Student: The target is a bacterial Pleckstrin homology domain-containing protein from Bacillaceae: MKRISSQSYFTVKRRIEWNKQYSVEVQHSLDLFEDKIVTSSQSFFLKDVFDLSYKPFSTGTGILYLHTNQGVFPFQIQSNPQDFIEAFRVLK

The starting nanobody, numbered sequentially rather than by an antibody scheme, is: QVQLQESGGGLVQPGGSLRLSCAASGSIADLDEMGWYRQPPGKQREWVATIDSDGDTRYADSVKGRFAISRDNAKNTVYLQMNDLKPEDTAVYYCNALLGLAESWGQGTQVTVSS

In silico complex, binder last:
């Protein structure tokens, strides 16, 4: 299977060092294939992903929402997901 | 977390109409999205429609042209107008709200389309 499109997302981990808390961003990818979307933690069959939506924030980040038969999965992103969403829509 | 309560479900004949309401416990103006899902008998929950904070709407193919989602920020309520109802629209309909990484769901309202 060839990857058709990829969208970077991040998660935030809390670290405690030297009696202080820090937030660390960990980068991941959403990878689109003909039959699935693969995240760092799970895969979704494409038939089970109904829609993708995007909420931009004024800070230059945003949230990509995957609407699935298991619920809505949010992914924090720092780049415009337009190409990823368009590739998804071509396959539906 | 916002609390959601659906209402307006019921029994209707094919070709009929219903309007579902989803009342929120707080302001809906700043929510990222609100929407409707449904769970037909014996099937998995499926997406129906969403409306975002800009008022842009999206619909599942199976309901396009028959259903309309709308909102009233002053009443903190989202609506689903369902026209030309078919037996396959029979389901429990759930309201959903998204804010950041959090989602909220209502308890559902039953819609039954039967002759």
């Amino acid at each position: 299977m060839k990857r058709i499109s990829s969208q970077s997302y991040f998660t935030v981990k809390r670290r405690i060092e030297w009696n202080k808390q820090y937030s660390v961003e960990v980068q991941h990818s959403l990878d689109l294939f003909e039959d699935k979307i693969v995240t760092s933690s799970q895969s979704f069959f494409l038939k089970d992903v109904f829609d993708l939506s995007y909420k931009p924030f004024s800070t230059g980040t945003g949230i990509l929402y995957l609407h699935t038969n298991q619920g809505v999965f949010p992914f924090q992103i720092q780049s415009n997901p337009q190409d990823f969403i368009e590739a998804f829509r071509v396959l539906k | 977390q916002v609390q959601l309560q659906e209402s307006g479900g019921g029994l209707v004949q094919p070709g009929g109409s219903l309007r579902l309401s989803c009342a929120a416990s707080g302001s809906i103006a700043d929510l990222d999205e609100m929407g409707w899902y449904r769970q037909p008998p014996g099937k998995q929950r499926e997406w129906v429609a969403t409306i975002d904070s800009d008022g842009d709407t999206r619909y599942a193919d199976s309901v396009k042209g028959r259903f309309a989602i709308s909102r009233d920020n002053a009443k903190n309520t989202v609506y689903l107008q369902m026209n030309d109802l078919k037996p396959e629209d029979t389901a429990v309909y759930y309201c959903n709200a998204l804010l950041g990484l959090a989602e909220s769901w209502g308890q559902g309202t039953q819609v039954t389309v039967s002759s």

How does it sit?

Tutor: Every structure and binding effect here is a model prediction, not an experimental finding. The binder lies against the target's strands. Its Glu33 hydrogen-bonds to target Ser53 and His67, and its Arg58 forms a salt bridge with target Asp51. In CDR3, Leu98 rests against target Tyr65 and Val72, while framework Trp47 covers target Phe50 and Asp51. Each step edits the template, the best binder so far.

Student: What happens with glutamate 33 to leucine and aspartate 52 to glutamine?

Tutor: Predicted binding is weaker. In CDR1, Leu33 trades hydrogen bonds for nonpolar contact with target Tyr65, His67 and Val72, while Gln52 in CDR2 only grazes target Ser53. Binder Tyr37 also loses its bond to His67, so the new packing may not repay the lost bonds.

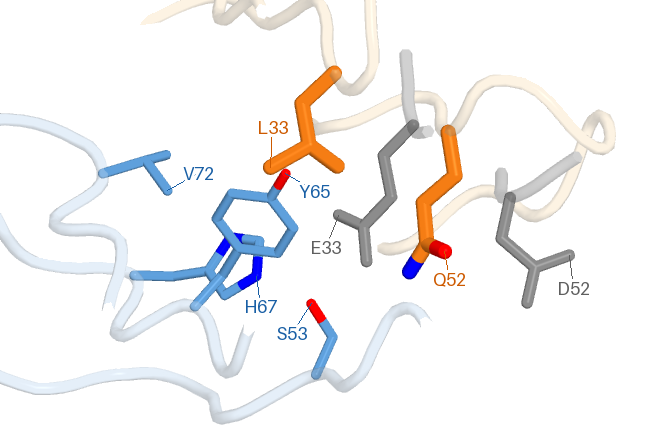
Glutamate 33 to leucine and aspartate 52 to glutamine near target Ser53, Tyr65 and His67, with old side chains gray, new ones orange and target residues blue. Dashes in these pictures mark polar contacts in a single prediction; the description keeps to bonds found in a majority of the models.

Student: Glutamate 33 to proline, with glycine 100 to leucine?

Tutor: Computed binding goes down, and the pose is uncertain. Proline cannot make Glu33's side-chain bonds, and leucine may restrict the CDR3 backbone where Gly100 bonds to target Tyr65.

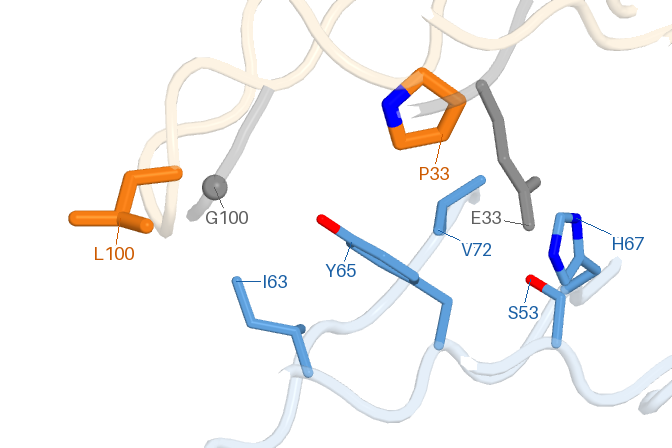
Glutamate 33 to proline and glycine 100 to leucine near target Ser53, Tyr65 and His67.

Student: Aspartate 32 to glutamine, glutamate 33 to leucine, serine 53 to valine and arginine 58 to tyrosine?

Tutor: This is a poorer predicted binder, with no reliable placement. Valine cannot keep binder Ser53's hydrogen bond to target Lys55, nor tyrosine the Asp51 salt bridge, so too many polar anchors may go at once.

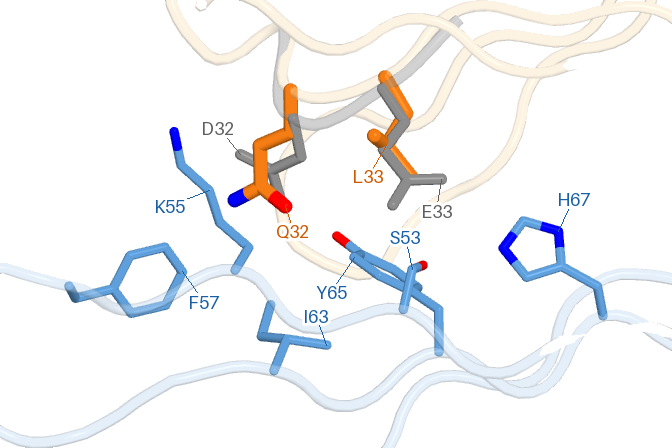
Aspartate 32 to glutamine and glutamate 33 to leucine, overlaid on the earlier pose near target Lys55, Tyr65 and His67.

Student: Aspartate 32 to glutamate and asparagine 96 to threonine?

Tutor: Predicted affinity falls sharply. In the template, Asp32 bonds to target Tyr65 and Asn96 just brushes target Val72. The variant's pose is unsettled, so contacts cannot explain why such mild edits cost so much.

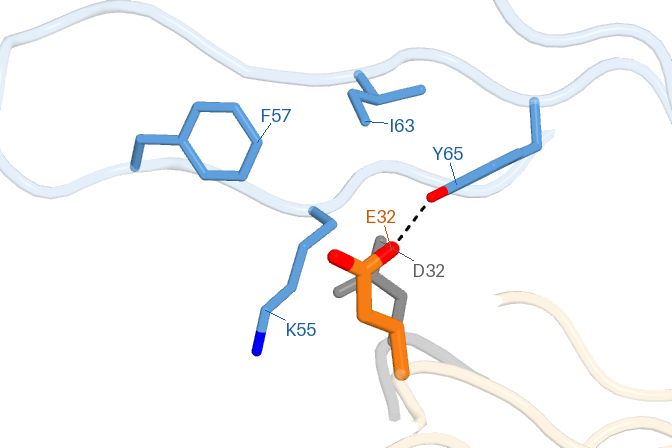
Aspartate 32 to glutamate near target Lys55 and Tyr65.

Student: Serine 53 to aspartate, leucine 98 to phenylalanine, glycine 100 to arginine and leucine 101 to isoleucine?

Tutor: It is predicted to bind far more weakly, without a dependable pose. The template's CDR3 fits against target Tyr65, Val72 and Pro74, and bulkier residues at 98 and 100 may crowd that fit.

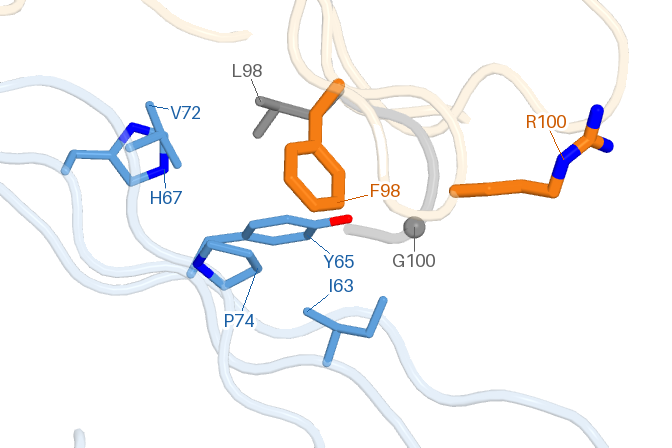
Glycine 100 to arginine and leucine 98 to phenylalanine, overlaid on the earlier pose near target Tyr65, Val72 and Pro74.

Student: Serine 53 to glycine, leucine 98 to serine, leucine 101 to arginine and glutamate 103 to leucine?

Tutor: Predicted affinity falls, and the placement is unclear. Polar residues replace the leucines covering target Tyr65, Val72 and Pro74, probably a poor match for that greasy patch. The side chains bonding to target Lys55 and Val72's backbone also go.

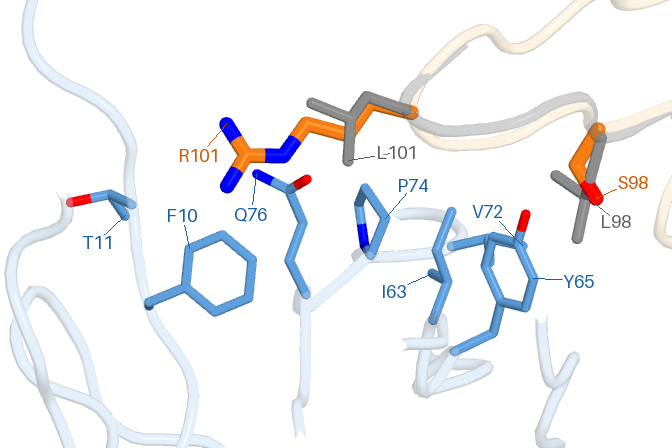
Leucine 101 to arginine and leucine 98 to serine, overlaid on the earlier pose near target Tyr65, Val72 and Pro74.

Student: Aspartate 52 to glutamine and serine 53 to threonine?

Tutor: Predicted binding is much stronger, and this becomes the template. Asp52 has no lasting contact, whereas the longer, neutral Gln52 hydrogen-bonds to target Tyr54's backbone. Thr53 only grazes target Lys55, where serine bonds. Glutamine's reach may help, but it also appears in the weaker first step, so credit belongs to the pair.

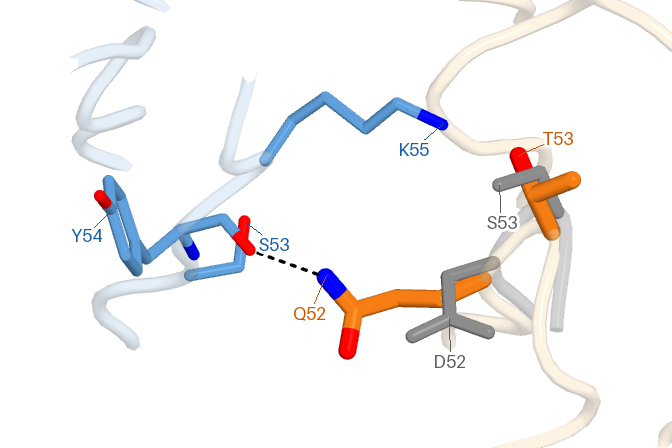
Serine 53 to threonine and aspartate 52 to glutamine near target Ser53, Tyr54 and Lys55.

Student: Alanine 29 to serine, glutamate 33 to leucine, glutamine 52 to aspartate and glycine 55 to aspartate?

Tutor: Computed binding goes down steeply. The pose shifts, and Leu33 meets target Tyr65 and Val72, but the bonds from binder positions 33, 37 and 52 vanish, plausibly explaining the drop. Positions 29 and 55 make no steady contact before or after.

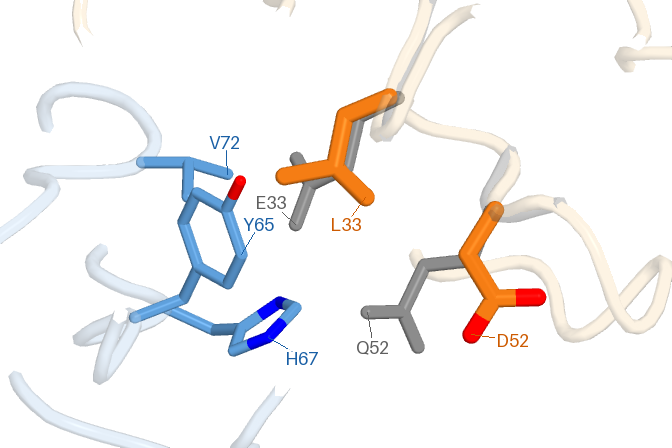
Glutamate 33 to leucine and glutamine 52 to aspartate near target Tyr65, His67 and Val72, with the old binder overlaid on the new pose.

Student: Glutamate 33 to histidine, glutamine 52 to isoleucine, asparagine 96 to valine and leucine 99 to isoleucine?

Tutor: This is a much poorer predicted binder. His33 keeps the bond to target Ser53 and leans on Lys55 and Tyr65, but drops the His67 bond. Ile52 loses the Tyr54 bond, and positions 96 and 99 lose faint contacts, suggesting a looser fit overall.

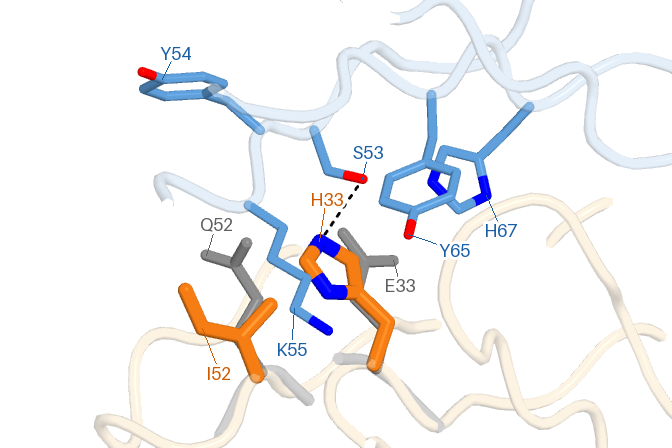
Glutamate 33 to histidine and glutamine 52 to isoleucine near target Ser53, Tyr54 and His67.

Student: Glutamate 33 to glycine, threonine 53 to aspartate, asparagine 96 to glycine and glycine 100 to asparagine?

Tutor: Predicted affinity falls a long way, with no trustworthy pose. Gly33 offers neither glutamate's bonds to target Ser53 and His67 nor any packing in exchange, and the new glycines may loosen the loops.

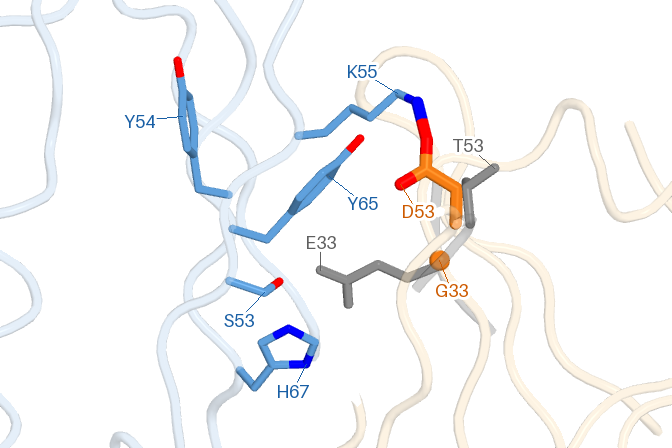
Glutamate 33 to glycine and threonine 53 to aspartate near target Ser53, Lys55 and His67.

Student: Aspartate 32 to tryptophan, glutamate 33 to tyrosine, threonine 53 to glutamate and glutamate 103 to isoleucine?

Tutor: It is predicted to bind more weakly. In a shifted pose, Trp32 lies against target Lys55 and Tyr65, Tyr33 against His67, and Ile103 against Val72 and Pro74. All three positions lose hydrogen bonds, and Glu53 finds no steady partner. Added bulk apparently fails to compensate.

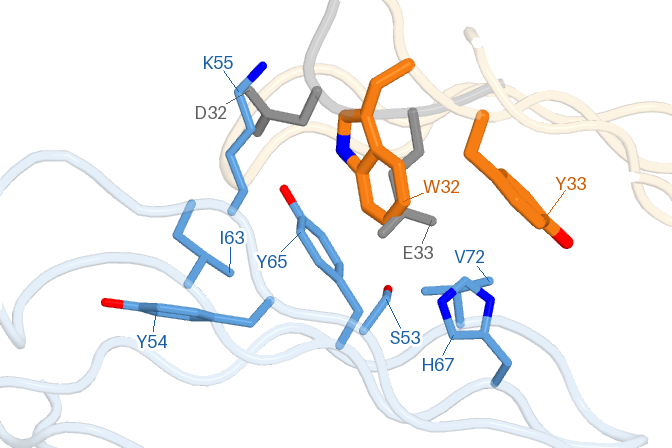
Aspartate 32 to tryptophan and glutamate 33 to tyrosine near target Lys55, Tyr65 and His67.

Student: Arginine 58 to aspartate and leucine 98 to methionine?

Tutor: Predicted binding is far weaker, and the pose is in doubt. A negative charge replaces target Asp51's salt-bridge partner, which probably repels it. Methionine may also fit target Tyr65 and Val72 less well than leucine.

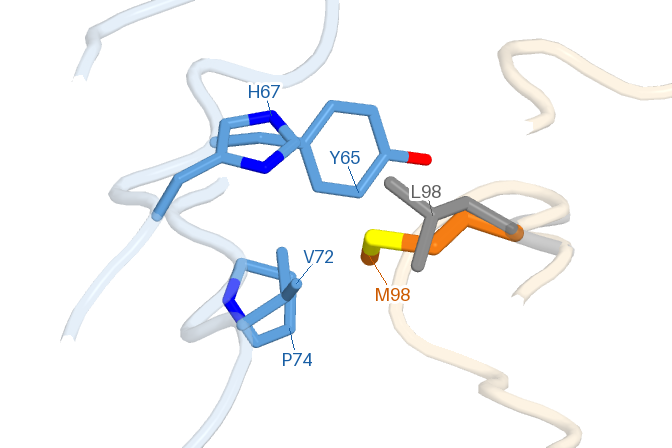
Leucine 98 to methionine, overlaid on the earlier pose near target Tyr65 and Val72.

Student: Aspartate 32 to histidine, glutamate 33 to leucine, threonine 50 to serine and glutamate 103 to asparagine?

Tutor: Predicted affinity rises, making this the template. His32 keeps the bond to target Tyr65, and Leu33 swaps its polar links for packing against Tyr65 and Val72. Asn103 retains the bond to Val72's backbone and nestles against Gly71 and Val72. Position 50 still skims target His67. Binder Tyr37 switches its bond from His67 to Thr68's backbone, while Gln52 and Gly100 lose theirs. Leu33 appears in weaker designs too, so its value seems to depend on its neighbours.

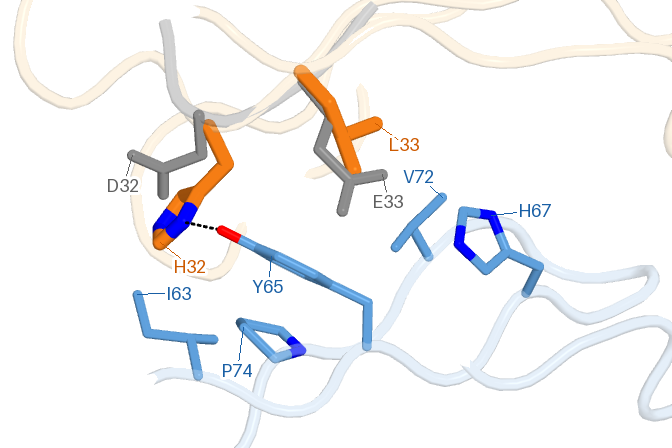
Aspartate 32 to histidine and glutamate 33 to leucine near target Tyr65, His67 and Val72, with the old binder overlaid on the new pose.

Student: Histidine 32 to valine, leucine 33 to methionine, arginine 58 to glycine and leucine 98 to tryptophan?

Tutor: Computed binding goes down markedly, with no clear placement. Valine cannot keep the bond to target Tyr65, glycine removes the salt bridge, and tryptophan may overfill Leu98's place against target Tyr65, Val72 and Pro74.

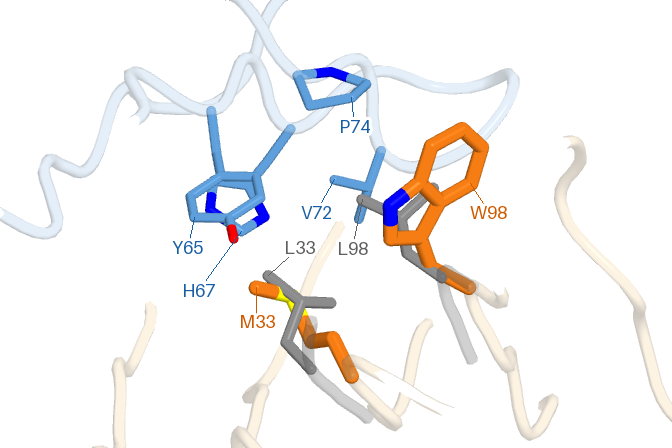
Leucine 98 to tryptophan and leucine 33 to methionine near target Tyr65, Val72 and Pro74.

Student: Glutamine 52 to aspartate and asparagine 103 to glutamate?

Tutor: This is a far poorer predicted binder, and its pose is unresolved. Acids replace amides that sit by target Tyr54, Gly71 and Val72. The starting design accommodates both acids, so any penalty for their charge probably depends on the surrounding edits.

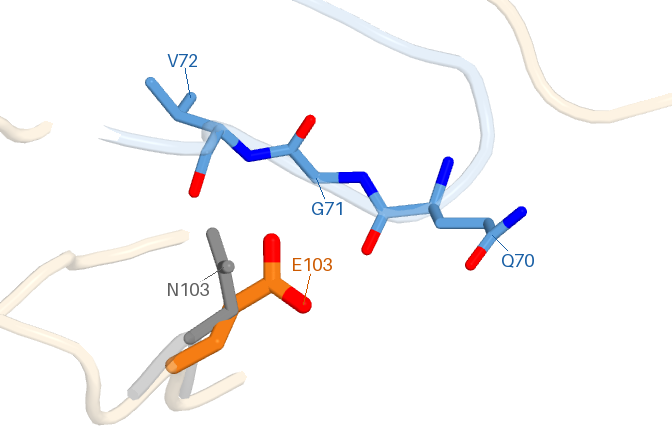
Asparagine 103 to glutamate, overlaid on the earlier pose near target Gly71 and Val72.

Student: Aspartate 54 to serine, arginine 58 to glutamate, leucine 101 to serine and asparagine 103 to serine?

Tutor: Predicted affinity falls heavily. Glu58 loses the salt bridge to target Asp51, Ser101 leaves Pro74, and Ser54 gives up a faint contact with Lys55. Ser103 still bonds to Val72's backbone, which apparently cannot offset those losses.

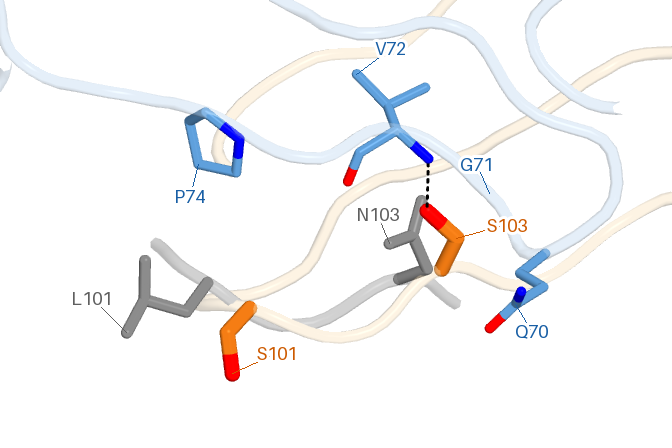
Asparagine 103 to serine and leucine 101 to serine near target Gly71, Val72 and Pro74.

Student: Arginine 58 to valine, asparagine 96 to isoleucine, leucine 101 to aspartate and asparagine 103 to leucine?

Tutor: It is predicted to bind much more weakly. Val58 only brushes target Asp51, Leu103 loses the bond to Val72's backbone, and Ile96 remains marginal. Asp101 still meets target Pro74, but a charge probably suits that nonpolar ring poorly.

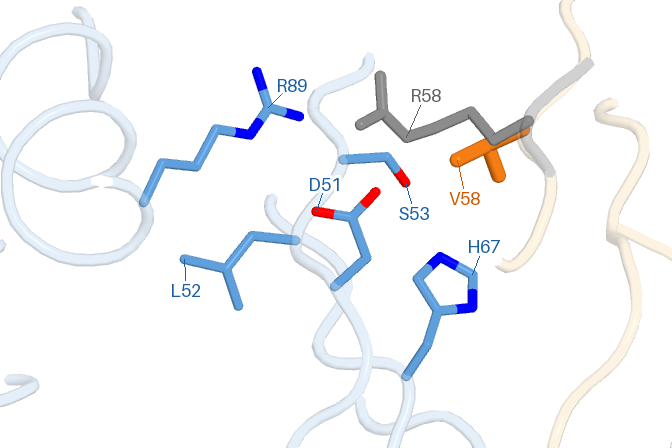
Arginine 58 to valine near target Asp51, Ser53 and His67.

Student: Serine 50 to glycine, glutamine 52 to tyrosine, leucine 98 to aspartate and glycine 100 to aspartate?

Tutor: Predicted binding is much weaker, with no convincing pose. Two acids replace residues facing target Pro74, including Leu98, which also covers Tyr65 and Val72. Burying charge there is probably costly, though the CDR2 edits may contribute.

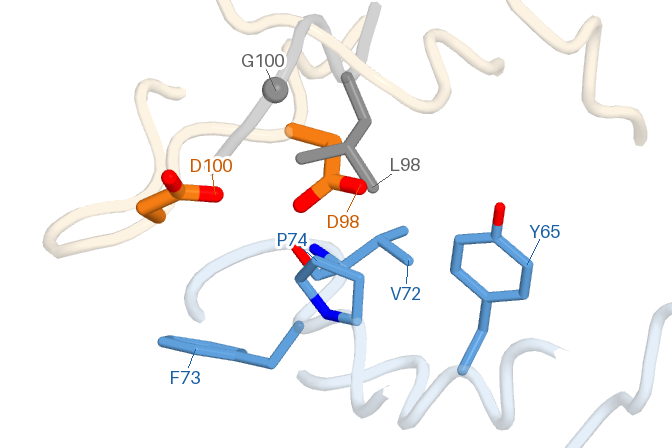
Leucine 98 to aspartate and glycine 100 to aspartate near target Tyr65, Val72 and Pro74.

Student: Which design is best overall?

Tutor: The template carrying His32, Leu33, Ser50, Gln52, Thr53 and Asn103. It has a confidently modelled interface and is predicted to bind far more tightly than the start: QVQLQESGGGLVQPGGSLRLSCAASGSIADLHLMGWYRQPPGKQREWVASIQTDGDTRYADSVKGRFAISRDNAKNTVYLQMNDLKPEDTAVYYCNALLGLANSWGQGTQVTVSS

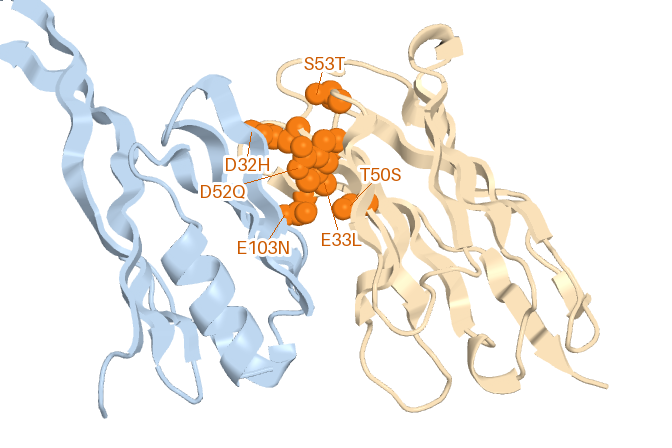
The final complex, with the target pale blue, the binder pale orange and side chains that differ from the start as orange spheres.

Student: What does this target want from a binder?

Tutor: The predictions favor leucines at binder positions 98 and 101, and at 33 given suitable neighbours, over target Tyr65, Val72 and Pro74. Framework Trp47 covers target Phe50, Asp51 and His67.

Around that packing, they favor specific polar partners: Arg58 for target Asp51, His32 for Tyr65, Tyr37 for Thr68's backbone and Asn103 for Val72's backbone. Neutral Gln52 and Thr53 suit the stretch around target Lys55, to which Thr53 hydrogen-bonds in the final model.

They disfavor replacing Arg58 or Leu98, putting charge against the nonpolar patch, and trading hydrogen bonds for bulk alone. Since every step combines edits, these preferences are inferred from combinations.